An aspartate in a loop of the target, a DUF427 domain-containing protein from Actinomycetes, sits at the centre of the site recognised by the antibody Fv described here. All structures are models, and every effect on binding is computed rather than measured.

Target sequence: MRRHSVIASLDGIVLARTERALRIEGNYYIPEGDVRVTLRSSVLTTLCVWKGVARYRHLELDDRTLPDAAWTYPLPSPLAWPIRRMIAFAPGSGVVVHRAKEYRP

Starting Fv: VH: EVQLVESGGGLVQPGGSLRLSCAASGFTFSDGRMHWVRQAPGKGLEWVASIFPGSGSTSYADSVKGRFTISADTSKNTAYLQMNSLRAEDTAVYYCARIKRYDSGNPSGYPYAFAYWGQGTLVTVSS VL: DIQMTQSPSSLSASVGDRVTITCRASQSDVLVVAWYQQKPGKAPKLLIYSTDKLYSGVPSRFSGSRSGTDFTLTISSLQPEDFATYYCQQMEPGGSTFGQGTKVEIK

Structure prediction before any mutation:
């Protein structure tokens, strides 16, 4: 799988930055160690038929908590093993994930 | 009306300890992170530590890790900074500060910056 | 660690002058900054957030901008009440970093 350089942000505040993101089904998966925002356990889980059970996380910001705004696969299926324990930010949460590119003036 | 009031500053010898308080009012204390920022005489602002009172989540500047402990008492709407093993370079005015609470009804007018500051409390570490 | 380097460290100016203060981020993932004004014996006051947005009650002579890793505070026509020390700041979840400050003095 190809690795990507990405920045995840909310209102200009960087929540995560990595050069090692994986992209699956339109979502970027970021190594947990590259996430700067506090993630708190949620009771929400969902099932993906080929990836396994997603466990959700709340994002704790200085001024608010974003409920269920991220997910992870702690024990994914073998085909999805490369994203194990990586963090994906939920679409529609307000978090924007975009590619970080080398800038040349 | 949002108010932040620091107290507990004073003169202390090197190696000593001091506990600062930041009493907060006019907002829901447990829903936002409280920050300590210090300023040595004639010097600039230095972020020190923060706590999210609702969860107990903390962060510290490298210069104070292992010596300072931030805590909060939600029943008293107060954050604390326990300062141990004090050094001369810890001499500063200590401010508490906070971001204005996010309001989903007016998200475009929301500053992610320290809109609220206390008046500061002076800590002097001197022989 | 993210460092915010302000320049100049001090300047002298006259009422009516255009004043520019620069803050350089050590990393390109500092996307926005805030600017604060501080007068002697007082707590800092928020001037600008999100790089270029004026906080409530701040005069329109204050403005902010970004070019790459350089963030700029501009005072278009300096007033007597603007003689103060100015700080830039970046925010991260849980913490922040300030620039070292720029003292603006009357000439």
């Amino acid at each position: 799988m190809r690795r990507h350089s990405v920045i995840a942000s909310l209102d200009g505040i960087v929540l995560a930055r990595t050069e090692r993101a994986l992209r699956i089904e339109g979502n970027y998966y970021i190594p947990e160690g590259d996430v700067r925002v506090t993630l708190r356990s949620s009771v929400l889980t969902t099932l993906c038929v080929w990836k396994g059970v997603a466990r959700y996380r709340h994002l704790e910001l200085d001024d608010r908590t974003l409920p269920d705004a991220a997910w992870t696969y702690p024990l994914p299926s073998p085909l999805a093993w490369p994203i194990r324990r990586m963090i994906a930010f939920a679409p529609g949460s307000g978090v924007v994930v975009h590619r970080a590119k080398e800038y040349r003036p | 009306e949002v108010q932040l009031v620091e107290s507990g500053g004073g003169l202390v010898q090197p190696g000593g300890s001091l506990r600062l308080s930041c009493a907060a009012s006019g907002f829901t204390f447990s829903d936002g992170r409280m920050h300590w920022v210090r300023q040595a005489p004639g010097k600039g602002l230095e972020w020190v530590a923060s706590i999210f009172p609702g969860s107990g989540s903390t962060s510290y500047a490298d210069s104070v890790k292992g010596r300072f402990t931030i805590s909060a008492d939600t029943s008293k709407n107060t954050a604390y900074l326990q300062m141990n093993s004090l050094r001369a370079e810890d001499t500063a005015v200590y401010y508490c500060a906070r971001i204005k609470r996010y309001d989903s009804g007016n998200p475009s007018g929301y500053p992610y910056a320290f809109a609220y500051w206390g008046q500061g409390t002076l800590v002097t570490v001197s022989s | 660690d993210i460092q915010m380097t302000q320049s100049p460290s001090s300047l002298s100016a006259s009422v009516g002058d255009r004043v520019t203060i620069t803050c350089r981020a050590s990393q390109s993932d500092v996307l926005v900054v805030a600017w604060y004004q501080q007068k002697p014996g007082k707590a800092p006051k928020l001037l600008i957030y999100s790089t270029d947005k004026l906080y409530s009650g701040v005069p329109s002579r204050f403005s902010g901008s970004r070019s790459g890793t350089d963030f700029t505070l501009t005072i278009s026509s300096l007033q007597p009440e603007d003689f103060a020390t100015y700080y830039c700041q970046q925010m991260e979840p849980g913490g922040s970093t300030f620039g070292q400050g720029t003292k603006v003095e009357i000439k």

Heavy- and light-chain residues carry the prefixes H: and L: and are numbered sequentially along each chain; unprefixed residues belong to the target. The central aspartate, Asp62, initially contacts H:Arg33, H:His35, H:Ile99, H:Tyr112 and L:Gly94. Glu60 and Asp63 add to this acidic patch, while the light chain also reaches Gly12, Ile13, Val14, Arg17, Arg36 and Val37. Each variant is built on and compared with the baseline, the best design up to that point.

L:M91L replaces a CDR-L3 methionine that grazes Ile13 and Asp62. Following this substitution, the complex is predicted to be more stable, and the variant becomes the baseline. L:Leu91 retains only the marginal contact with Ile13. A less flexible hydrophobic side chain may steady the loop, although the contacts do not show why it helps.

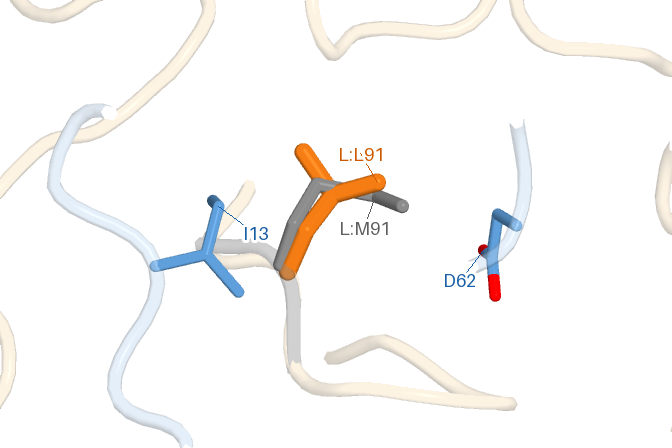
L:M91L beside Ile13 and Asp62, with the old side chain in gray, the new one in orange and target residues in blue. Here and below, any dashes link polar atoms that lie close in one sampled model; the discussion ignores those that don't recur across predictions.

H:Y112K alters a CDR-H3 tyrosine that rests against Ile13, Asp62 and Asp63 and hydrogen-bonds to the Asp62 backbone. Against the baseline, it likely loses on predicted binding. The lysine forms salt bridges with Asp11 and Asp63 but approaches the like-charged Arg64. Asp62 loses its salt bridge to H:Arg33 and its hydrogen bond to L:Gly94, and H:Ile99 leaves Asp63. The new ion pairs apparently cannot replace the ring's fit.

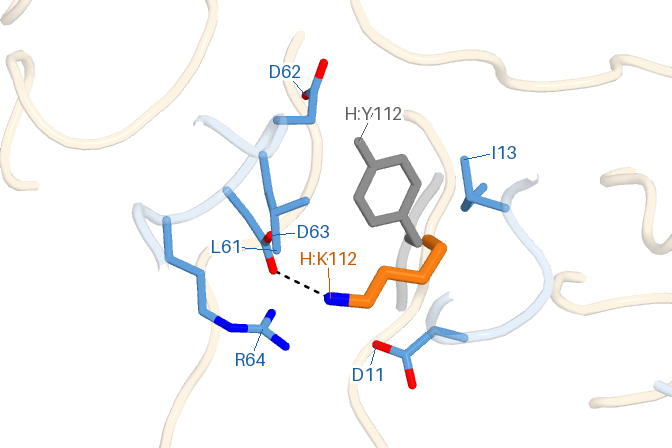
H:Y112K with Asp11, Ile13 and the Leu61–Arg64 segment.

H:Y112W/L:G94K changes the same tyrosine together with the CDR-L3 glycine whose backbone hydrogen-bonds to Asp62. With both in place, the modelled Fv binds much worse. The tryptophan lies against Ile13, Leu61 and Asp62, and the lysine hydrogen-bonds to Thr38. Other hydrogen bonds appear, but neither position keeps its bond to Asp62, and the H:Arg33–Asp62 salt bridge breaks. Added bulk may disturb the fit around the aspartate; either substitution could be responsible.

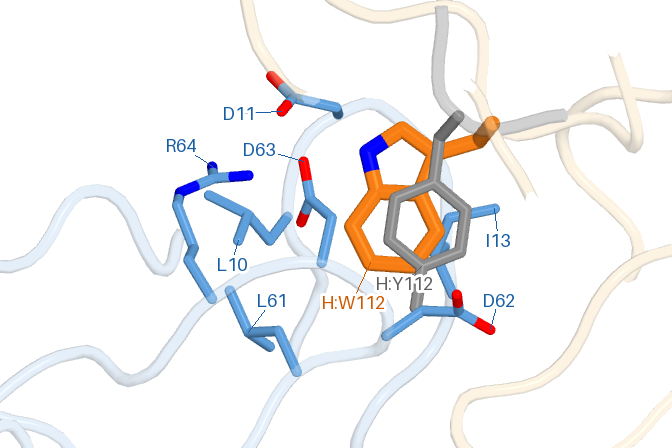
H:Y112W with Leu10, Asp11, Ile13 and the Leu61–Arg64 segment.

H:I99R/H:Y102R places two arginines in CDR-H3, where the isoleucine touches Asp62 and Asp63, and the tyrosine lies along Asp63 and Arg64 with a backbone hydrogen bond to Asp63. Predicted affinity falls sharply. H:Arg99 pairs with Asp63 and H:Arg102 with Asp11, but the latter also sits close to Arg64. H:Tyr112 and L:Gly94 lose their hydrogen bonds to Asp62, suggesting that the added salt bridges come at the expense of the central fit.

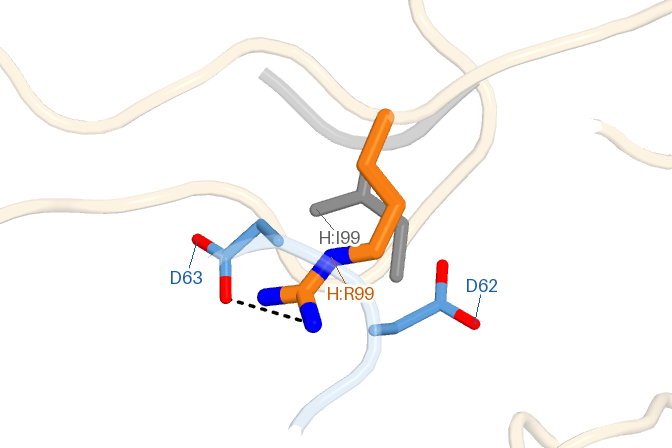
H:I99R beside Asp62 and Asp63.

H:Y112E puts a carboxylate in place of the ring that contacts Ile13, Asp62 and Asp63. The complex is computed to be far less stable. No reliable binding pose emerges, so new contacts cannot be assigned. Loss of the ring and repulsion from the aspartates are reasonable explanations.

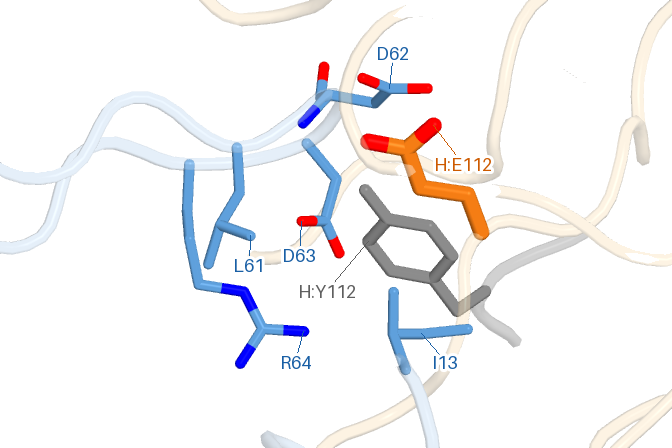
H:Y112E superimposed on the baseline pose, with Ile13 and the Leu61–Arg64 segment.

H:G105S/L:L91I changes a CDR-H3 glycine with no persistent target contact and the leucine that brushes Ile13. The pair likely wins on modelled binding and is carried forward as the baseline. The serine makes no stable contact either, and the isoleucine still only brushes Ile13. Both could restrict loop motion, but the contacts do not explain the gain, and neither can be credited alone.

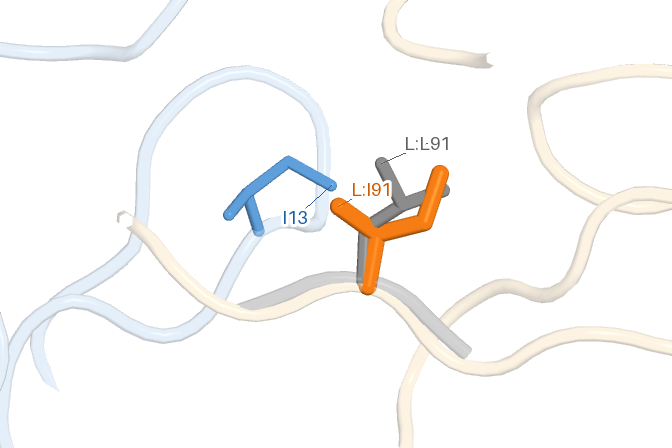
L:L91I beside Ile13.

L:P93I replaces a CDR-L3 proline nestled against Ile13 and Val37. The resulting Fv is expected to bind worse. The isoleucine keeps both contacts and also reaches Leu15 and Arg36. Because broader contact does not help, the proline's value may lie in constraining the backbone next to L:Gly94.

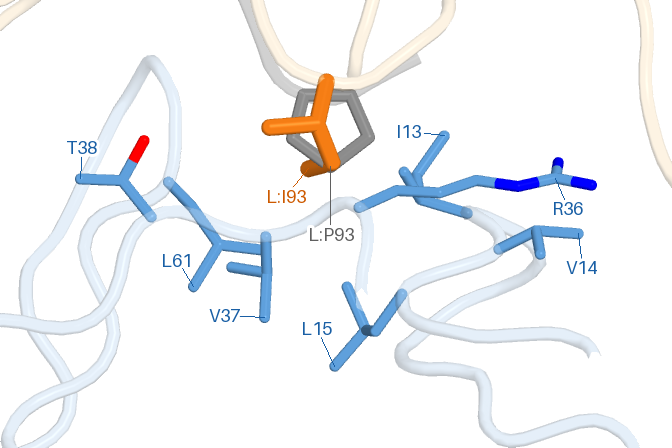
L:P93I among Ile13, Val14, Leu15, Arg36, Val37, Thr38 and Leu61.

H:Y112L/L:D29E combines two sites. In this baseline the tyrosine touches Ile13, Leu61, Asp62 and Asp63 and hydrogen-bonds to both the side chain and backbone of Asp62; the CDR-L1 aspartate forms salt bridges with Arg17 and Arg36. Predicted affinity drops steeply. The glutamate preserves those salt bridges, whereas the leucine contacts only Asp11 and Ile13. The backbone hydrogen bonds from H:Tyr102 to Asp63 and from L:Gly94 to Asp62 also disappear. Removal of the tyrosine is the more probable cause, though it is not isolated here.

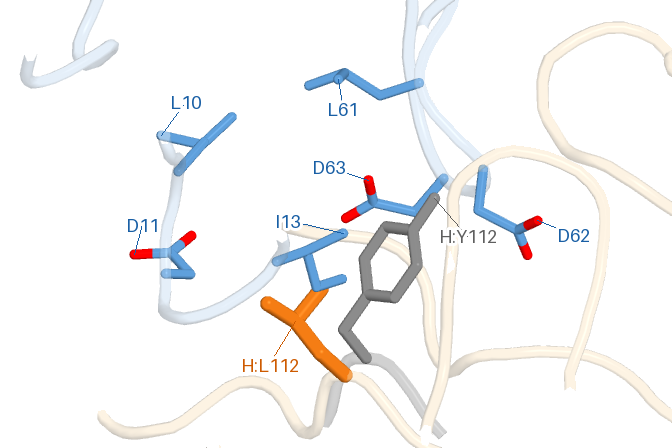
H:Y112L with Leu10, Asp11, Ile13 and the Leu61–Asp63 segment.

H:F52L/L:D29E again lengthens the aspartate paired with Arg17 and Arg36, and replaces the CDR-H2 phenylalanine that rests on Glu60. The modelled complex is less stable. The glutamate keeps its partners and the leucine still touches Glu60, but the H:Arg33–Glu60 salt bridge is lost. The ring may help hold that pair together, although a cost from L:D29E cannot be excluded.

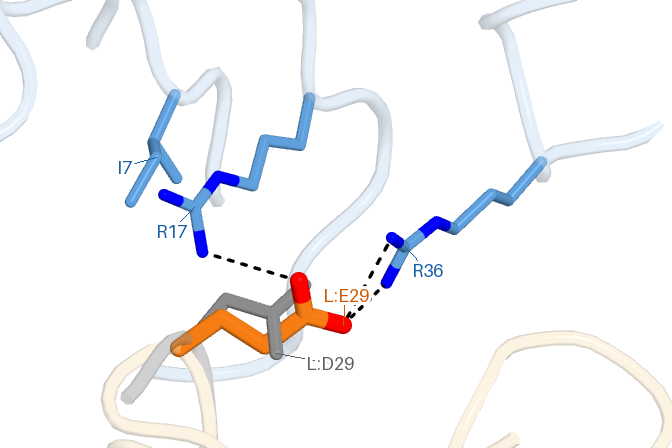
L:D29E with Ile7, Arg17 and Arg36.

H:G32D/H:F52L couples the same replacement beside Glu60 with a change to a CDR-H1 glycine that only skims Asp62. Against the baseline, this variant is predicted to lose by a wide margin. Both new residues keep the old contacts, and the H:Arg33–Glu60 salt bridge is again absent, which points to the shared H:F52L. The aspartate may add a penalty by bringing negative charge near Asp62 or by restricting the backbone.

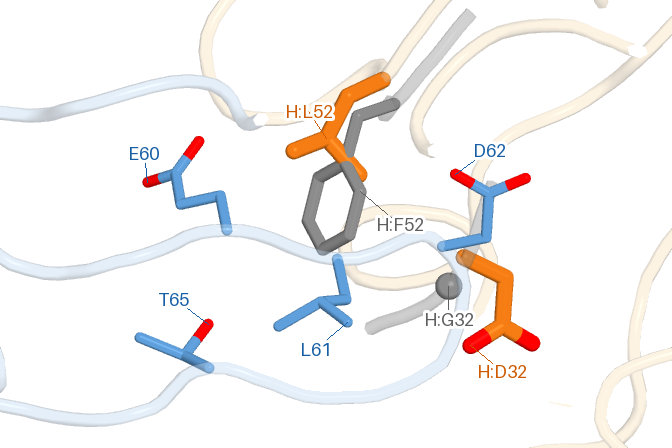
H:G32D/H:F52L with Glu60, Leu61, Asp62 and Thr65.

H:S108K/H:Y110S alters two CDR-H3 residues without persistent target contacts in the baseline, although H:Tyr110 hydrogen-bonds to Asp63 in the starting design. With this pair in place, the Fv is expected to bind better, and it becomes the baseline. Neither new residue engages the target steadily. A changed loop conformation or long-range attraction between the lysine and the acidic patch is conceivable, but the contacts offer no explanation, and the two effects are not separated.

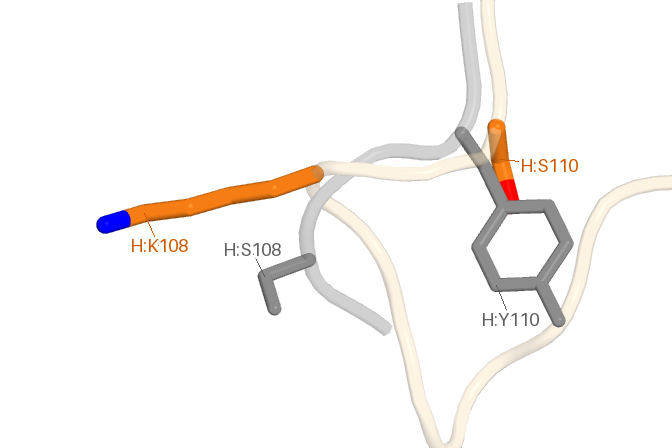
H:S108K/H:Y110S, with no target residue near enough to be drawn.

H:F52Y adds a hydroxyl to the ring lying against Glu60. Predicted affinity stays about the same, and the baseline keeps phenylalanine. The tyrosine preserves the Glu60 contact and gains a hydrogen bond to Thr65, whose benefit may be offset by the cost of shedding water. Together with the leucine variants, this suggests that the aromatic ring is the useful feature.

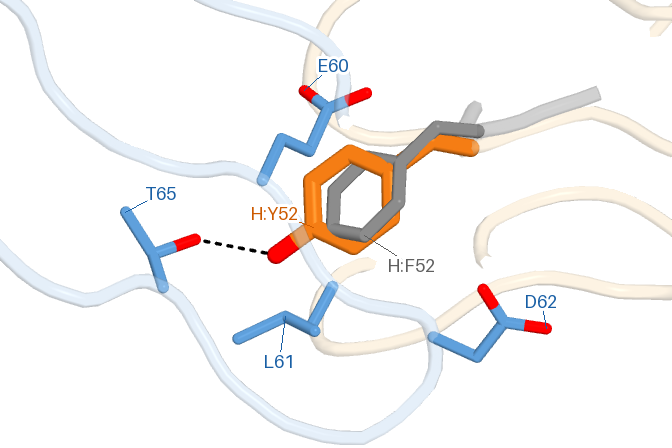
H:F52Y with Glu60, Leu61, Asp62 and Thr65.

L:I91F/L:G95P changes the isoleucine that grazes Ile13 and a CDR-L3 glycine with no lasting target contact. The complex is predicted to be much less stable. Neither new residue holds a contact with the target. Hydrogen bonds to Asp11, Arg17 and Arg36 appear elsewhere, but the H:Tyr112 bond to the Asp62 side chain, the L:Asp29–Arg17 salt bridge and the L:Leu31–Gly12 contact are lost. The larger ring, the proline or both may reshape CDR-L3 and shift the interface.

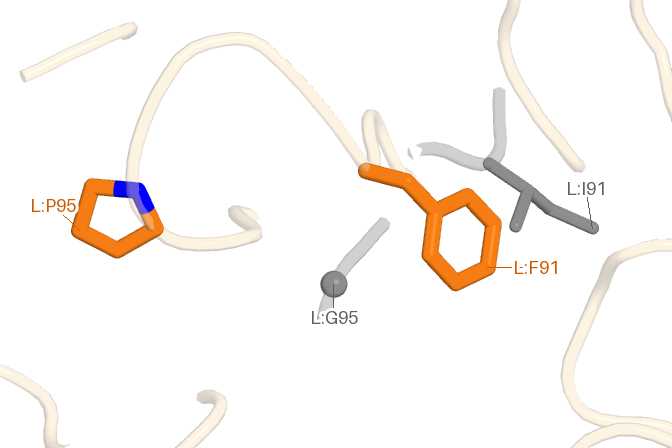
L:I91F/L:G95P, with no target residue near enough to be drawn.

H:Y102R, now alone, replaces the tyrosine that lies along Asp63 and Arg64 and bonds to the Asp63 backbone. It likely loses to the baseline in computed binding. The arginine again pairs with Asp11 while crowding the like-charged Arg64. The backbone bond to Asp63 is lost, as is the H:Tyr112 bond to the Asp62 side chain, and these costs seem to outweigh the salt bridge.

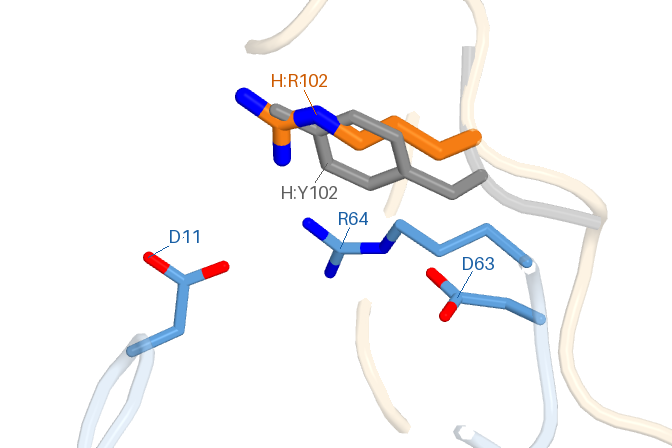
H:Y102R with Asp11, Asp63 and Arg64.

H:Y102E puts the opposite charge at this position against Asp63 and Arg64. This Fv, too, is predicted to bind worse. The glutamate makes no sustained target contact, even with Arg64, and H:Tyr112 again loses its bond to the Asp62 side chain. Since both charges fare poorly, a neutral ring probably suits this mixed-charge surface better.

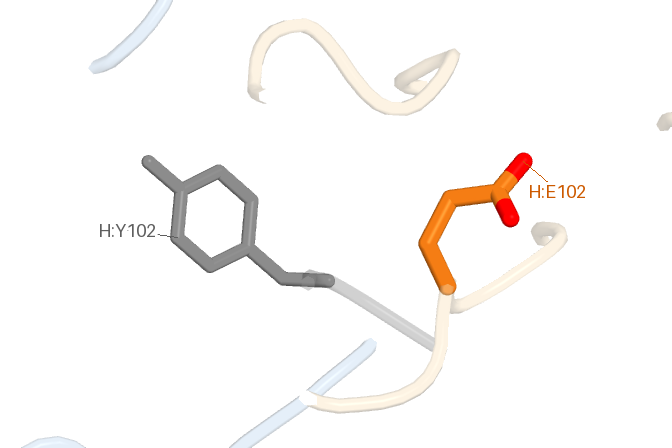
H:Y102E with the baseline Fv superimposed on the variant's pose and no target residue near enough to be drawn.

The best design overall is H:G105S/H:S108K/H:Y110S/L:M91I relative to the starting Fv. It is predicted to bind far better than the start, with a confidently modelled interface.

Final Fv: VH: EVQLVESGGGLVQPGGSLRLSCAASGFTFSDGRMHWVRQAPGKGLEWVASIFPGSGSTSYADSVKGRFTISADTSKNTAYLQMNSLRAEDTAVYYCARIKRYDSSNPKGSPYAFAYWGQGTLVTVSS VL: DIQMTQSPSSLSASVGDRVTITCRASQSDVLVVAWYQQKPGKAPKLLIYSTDKLYSGVPSRFSGSRSGTDFTLTISSLQPEDFATYYCQQIEPGGSTFGQGTKVEIK

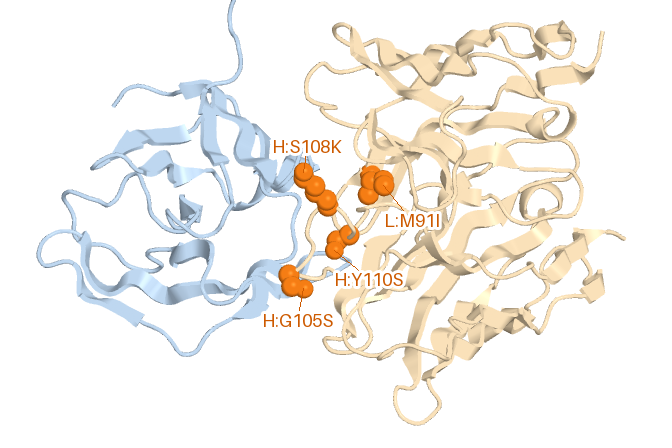
The final complex, with the target in pale blue, the Fv in pale orange and side chains that differ from the start as orange spheres.

The predictions favor a binder that preserves the fit around Asp62, with hydrogen bonds from H:Arg33, H:His35, H:Tyr112 and the L:Gly94 backbone, and packing from H:Ile99. They favor tyrosine at H:112 and H:102, and an aromatic ring at H:52 beside Glu60, which pairs with H:Arg33 and hydrogen-bonds to H:Ser55. On the light chain, the favored arrangement has an acidic L:29 facing Arg17 and Arg36, hydrophobic L:Leu31 and L:Val32 at Gly12, proline at L:93 and a branched aliphatic residue at L:91. The predicted gains all come from positions with little or no direct contact. The models argue against charges at H:102 or H:112, bulkier or stiffer combinations in CDR-L3, and any new salt bridge obtained by giving up hydrogen bonds to Asp62.